A two-helix minibinder against a bacterial antibiotic biosynthesis monooxygenase

The starting design was a 63-residue minibinder that laid two helices against a mostly helical face of a bacterial antibiotic biosynthesis monooxygenase.

Target sequence: MFVVIFRAKVRSVDSEYSKVAARLRELAMGQFGCVDFQAITEGNNEIALSYWPNEASILEWKSHSEHVLAQQLGRERWYESYSVQVAEIIHEYHVAC

Starting design: SSEPLTKKELIAFLTMALKMIILLLAKVAARGGEMTERERRSLREMLEMAREYSERIEEKIKQ

The predicted pose of the binder on its target:
């Protein structure tokens, strides 16, 4: 299991940003094999986590979406700065309390 | 209030949606079968995106 860790300093958040983010999440989960997604925002700081069965699925998604988000829209309109980390989950457990 | 997507941004999203539609259809064709329910939902979402962004681009061209 792989996790993509997106952290950003948000320039502005509006209804267009929210709509675009939701559409991209639906495509990643529906067509590209993203198995789970979670995001939080505190003030102007956003953390988004996406979960993937393998690295190949991440690379395929990235090849079709990166240009739109990182280069043309994300940097110029919504994000002041951002970072992306890709990590493999080596151990996991769940507790239902 | 929110700032609308620019013509350049709309073109970028439309291009992405069209490329993803082509990718999905090529995958289905190579498999030689019918689309799954999940694939049909994804196609419907991408077609909706393409319709919306095309209409918004056309509106900006008229102005």
């Amino acid at each position: 299991m792989f996790v993509v860790i997106f952290r950003a300093k948000v320039r502005s958040v509006d209804s267009e940003y929210s709509k675009v983010a939701a559409r991209l999440r639906e495509l990643a989960m529906g067509q590209f094999g993203c198995v789970d997604f979670q995001a939080i925002t505190e003030g102007n700081n956003e953390i988004a986590l996406s979960y993937w069965p393998n690295e190949a699925s991440i690379l395929e998604w990235k090849s079709h979406s990166e240009h739109v988000l990182a280069q043309q829209l994300g940097r110029e309109r919504w994000y002041e700065s951002y970072s992306v980390q890709v990590a493999e989950i080596i151990h996991e457990y769940h507790v239902a309390c | 209030s929110s700032e609308p997507l620019t013509k350049k941004e709309l073109i970028a999203f439309l291009t992405m949606a069209l490329k993803m539609i082509i990718l999905l259809l090529a995958k289905v064709a190579a498999r030689g079968g019918e689309m799954t329910e999940r694939e049909r939902r994804s196609l419907r979402e991408m077609l909706e995106m393409a319709r919306e962004y095309s209409e918004r681009i056309e509106e900006k061209i008229k102005q």

The binder's first helix set F13, M16 and M20 against a hydrophobic patch that included target L24, F32, W61, V68 and L73. Its second helix formed salt bridges with target E16, K19 and R23, while its N-terminal loop and nearby E9 held target R77. All structures and outcomes here were computed, and experiments might show something different.

The first trial replaced M with P at position 16, where the methionine had packed against target L24 and V68. The predicted affinity trailed far behind that of the running best, then the starting design. No reliable pose emerged, probably because proline both disturbed the first helix and removed a long packing side chain.

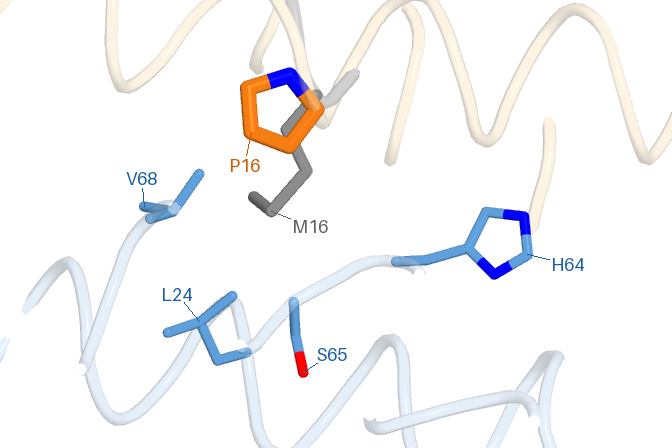
M to P at position 16, overlaid on the earlier pose, with the old side chain gray, the new one orange, and target L24, H64, S65 and V68 blue. Here and below, any dashes link polar atoms that lie close in one sampled model; the discussion ignores those that don't recur across predictions.

Next came E to Q at position 52, a second-helix glutamate that had formed salt bridges with target K19 and R23. In silico, affinity declined sharply relative to the running best. The variant could not be placed with confidence. Glutamine is about the same size but neutral, which suggested that the charge mattered.

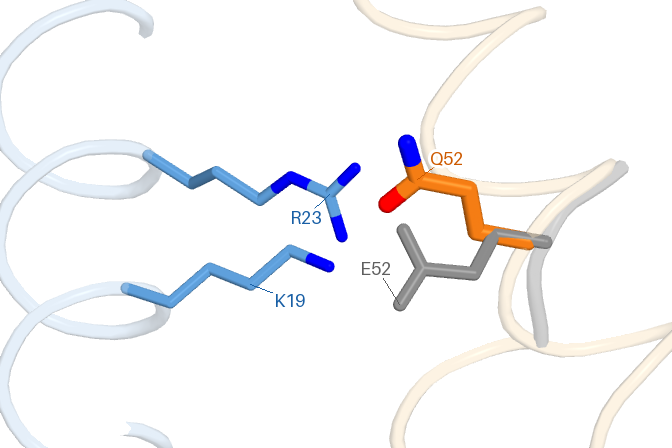
E to Q at position 52, overlaid on the earlier pose beside target K19 and R23.

The third trial combined E to L at position 9 with L to V at position 24. Binder E9 had rested on target L73 and paired with R77, while binder L24 had grazed target Q31. The modelled complex seemed far more loosely bound. It had no dependable pose, perhaps for want of the salt bridge, though neither replacement was tested alone.

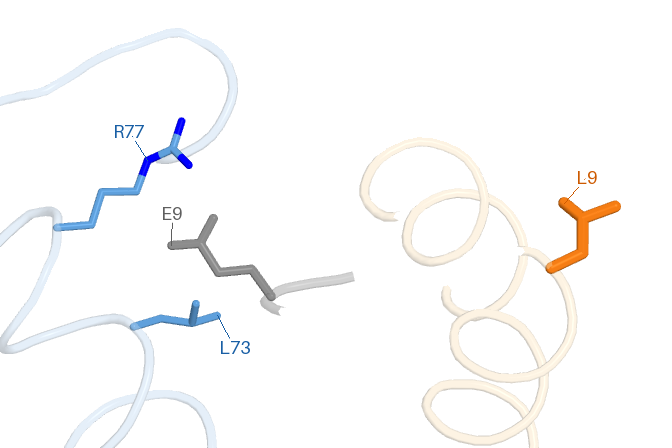
E to L at position 9, overlaid on the earlier pose beside target L73 and R77.

The fourth trial replaced L with S at position 23, where the first-helix leucine had leaned on target F32 and H64. This was predicted to help binding, and the variant became the running best. Serine only brushed target H64. A small polar residue may have fitted this edge of the patch more easily, but the contacts did not explain the gain.

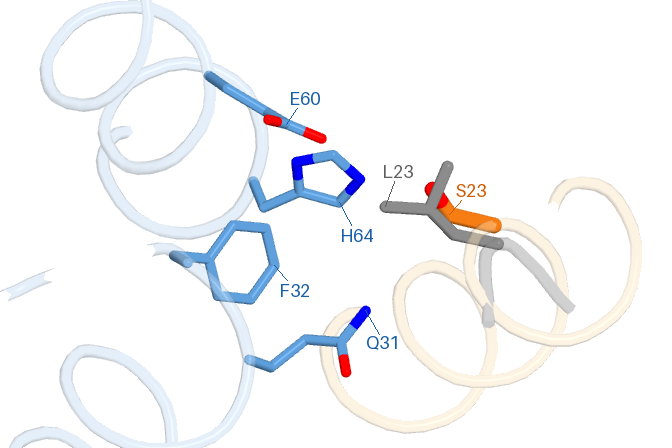
L to S at position 23, with target Q31, F32, E60 and H64.

The fifth trial replaced E with W at position 9, the glutamate that met target L73 and R77. In the model, this seemed to diminish affinity greatly. No trustworthy pose was found. Tryptophan could not supply a salt bridge to the arginine, and its bulk may have added to the problem.

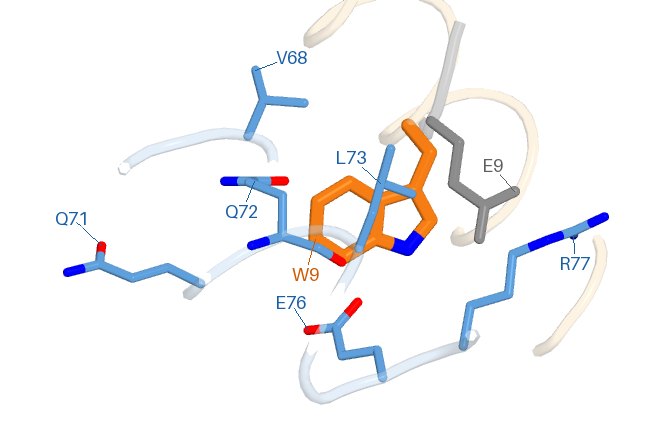
E to W at position 9, overlaid on the earlier pose beside target Q72, L73, E76 and R77.

The sixth trial paired S to N at position 2 with M to L at position 46. The loop serine had lightly touched target D14, and the second-helix methionine had packed against target L27. According to the prediction, the pair made the binder better at holding the target, and both were carried forward. Binder N2 sat more fully against target D14, and L46 kept the contact with target L27. Either closer loop packing or the less flexible leucine could have been responsible.

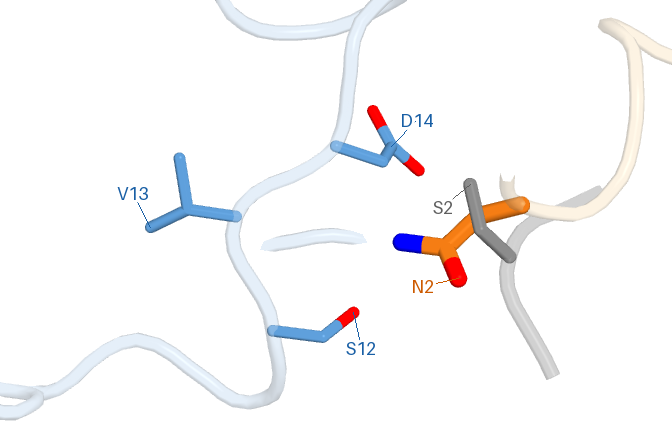
S to N at position 2, with target S12, V13 and D14.

The seventh trial replaced F with I at position 13, where the ring had reached target V20, V68, L73 and W78. The computed affinity exceeded that of the running best, and the replacement was kept. Isoleucine contacted only target L73. Elsewhere, binder L5 and A12 gained packing against target R77 and Q72, respectively, while hydrogen bonds to target E16 and G30 and a contact with L27 were lost, and binder E52 came near the like charge of target E16. The smaller side chain may have let the binder settle differently.

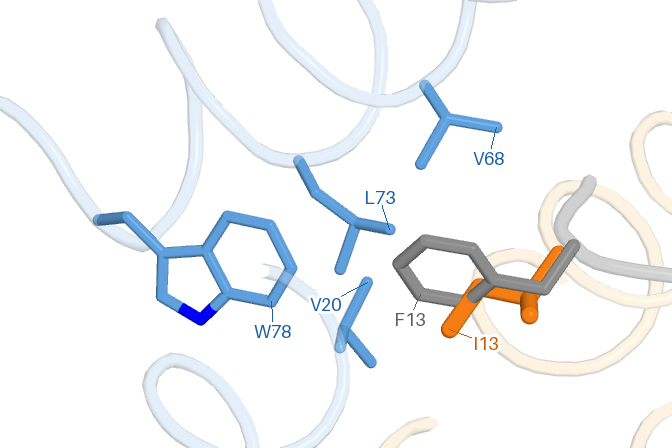
F to I at position 13, with target V20, V68, L73 and W78.

The eighth trial joined S to N at position 1 with M to L at position 20. The serine had made no lasting contact, whereas the methionine had nestled against target F32, W61 and H64, with a backbone hydrogen bond to Q31. In silico, affinity fell far below the running best. Leucine still met the same aromatic residues, and binder N1 and S23 gained hydrogen bonds to target S12 and E60, so the contacts offered no clear cause. Branched leucine may have fitted less well, but its effect was not isolated.

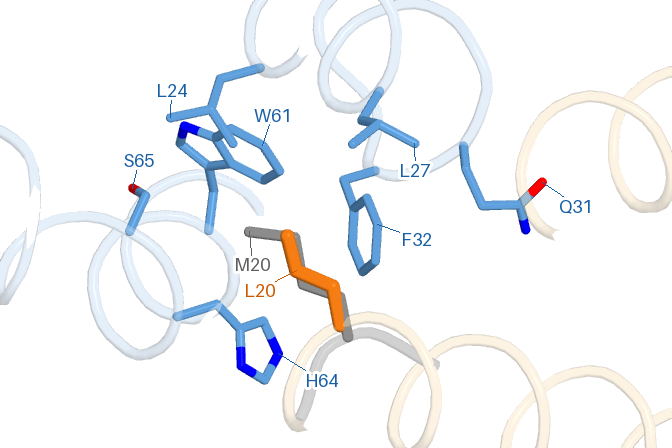
M to L at position 20, with target Q31, F32, W61 and H64.

The ninth trial replaced M with N at position 20, again amid target F32, W61 and H64. The predicted complex seemed much more loosely bound. Asparagine kept the backbone hydrogen bond and touched target L27 and F32, but no longer packed against W61 or H64. It was probably too short and polar for this aromatic pocket.

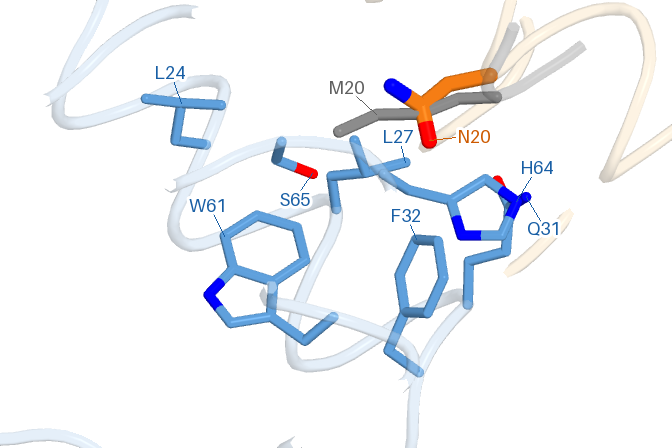
M to N at position 20, with target L27, Q31, F32, W61 and H64.

The tenth trial combined K to L at position 19 with E to D at position 52. The binder's lysine had skimmed target H64, and its glutamate had paired with target K19 and R23. The combination was predicted to hinder binding. Leucine remained marginal and aspartate kept both salt bridges. The shorter acid may have made them with poorer geometry, though the leucine could also have been at fault.

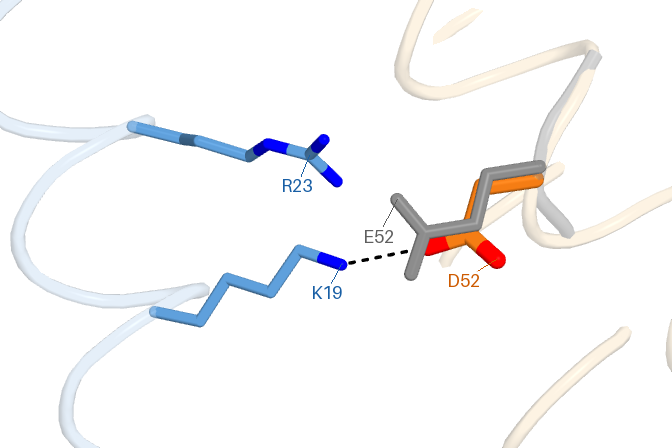
E to D at position 52, with target K19 and R23.

The eleventh trial replaced E with R at position 52, the partner of target K19 and R23. This seemed to diminish the modelled affinity severely. The binder had no convincing placement, presumably because a positive side chain now faced positive target residues.

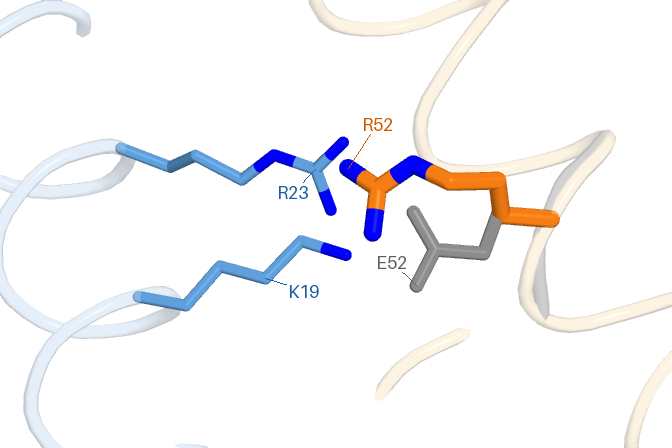
E to R at position 52, overlaid on the earlier pose beside target K19 and R23.

The twelfth trial replaced M with A at position 20, in the pocket lined by target F32, W61 and H64. According to the prediction, the binder became far worse at holding the target. Alanine kept the backbone hydrogen bond and touched target L27, but the aromatic contacts vanished, as did binder E45's salt bridge to target R23. A methyl group likely left the pocket underfilled.

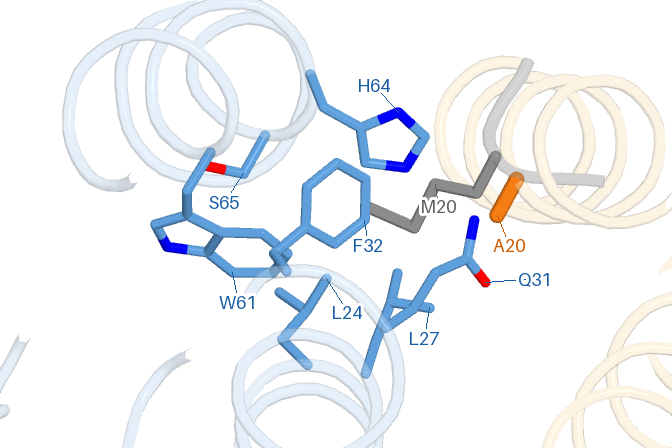
M to A at position 20, with target L27, Q31, F32, W61 and H64.

The thirteenth trial made two loop replacements, E to Q at position 3 and L to A at position 5. The glutamate had made a backbone hydrogen bond to target R77, and the leucine had lain against target E16 and R77. The predicted affinity trailed that of the running best by a wide margin. Glutamine preserved the bond, while alanine only grazed target R77. Lost leucine packing was the likelier cause, although the two were not separated.

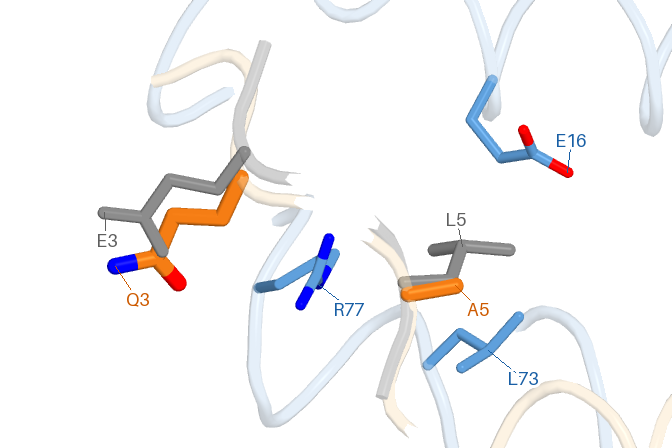
L to A at position 5 and E to Q at position 3, with target E16, L73 and R77.

The fourteenth trial replaced K with P at position 8, where the lysine had rested against target Q72. In silico, affinity was about on par with the running best, which stayed unchanged. Proline made only faint contact with target Q72. It was probably tolerated because it sat in the helix's first turn, where the backbone NH that proline lacks is not needed for helical hydrogen bonding.

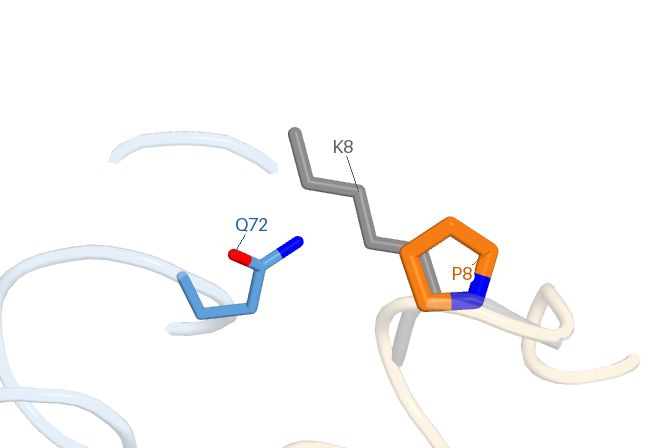
K to P at position 8, with target Q72.

The fifteenth trial replaced M with Q at position 16, which had covered target L24 and V68. The computed complex seemed far more loosely bound. Glutamine met target H64 and V68 and hydrogen-bonded to the H64 backbone, but lost L24. The new bond apparently did not repay the cost of putting an amide on a hydrophobic surface.

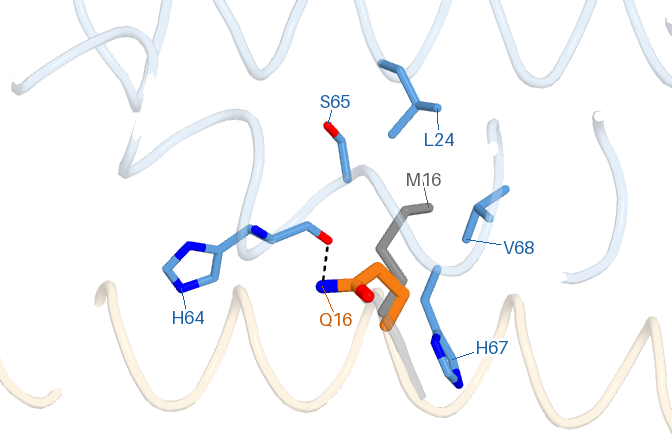
M to Q at position 16, with target L24, H64, S65, H67 and V68.

The sixteenth trial replaced R with K at position 38, where the second-helix arginine had lain against target G30. This was predicted to be roughly neutral for binding and was not carried forward. Lysine scarcely reached the glycine, suggesting that close packing there contributed little.

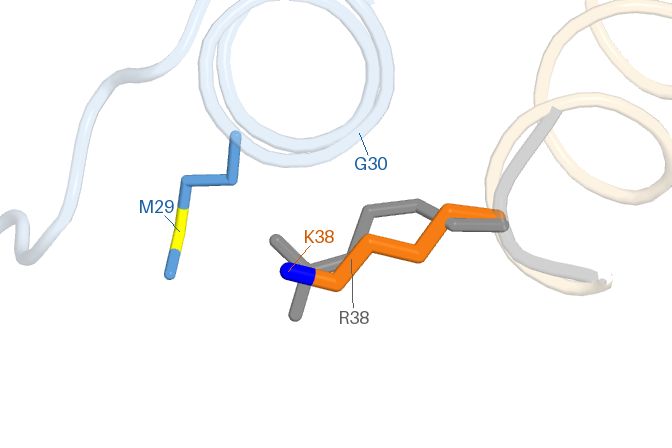
R to K at position 38, with target M29 and G30.

The seventeenth trial paired E to Y at position 3 with E to V at position 9. Both glutamates had held target R77, E3 through a backbone hydrogen bond and E9 through packing and a salt bridge, and E9 had also touched target L73. The pair seemed to diminish predicted affinity greatly. No reliable pose emerged. Losing the salt bridge would fit the other results at position 9, but tyrosine may have contributed.

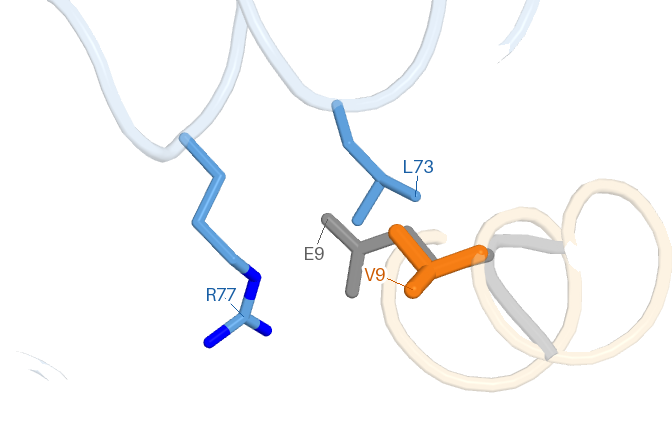
E to V at position 9, overlaid on the earlier pose beside target L73 and R77.

The best design overall came from the seventh trial and carried S to N at position 2, F to I at position 13, L to S at position 23 and M to L at position 46. It was predicted to bind far better than the start, with a confidently modelled interface.

Final design: SNEPLTKKELIAILTMALKMIISLLAKVAARGGEMTERERRSLRELLEMAREYSERIEEKIKQ

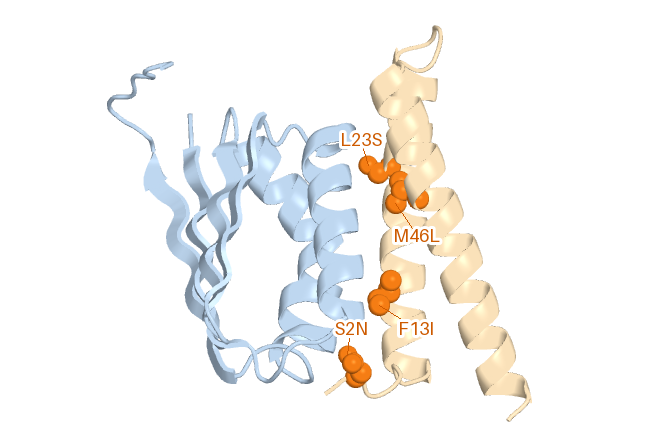
The whole final complex, with the target pale blue, the binder pale orange and the side chains that differ from the start as orange spheres.

The predictions favored a hydrophobic center flanked by matched charges. At the center, they favored long, flexible, nonpolar methionines: binder M16 against target L24 and V68, and binder M20 against target F32, W61 and H64. On the flanks, they favored glutamate at binder position 9 for target R77 and at position 52 for target K19 and R23. Isoleucine was preferred to phenylalanine at position 13, and serine to leucine at position 23, so more contact was not always better. Binder N2, L5 and L46 had support only from paired replacements, while positions 8 and 38 each tolerated the one alternative tried. The predictions argued against removing or reversing the negative charge at position 52, putting hydrophobic residues at position 9, shortening the central methionines or making them polar, and placing proline in the middle of the first helix.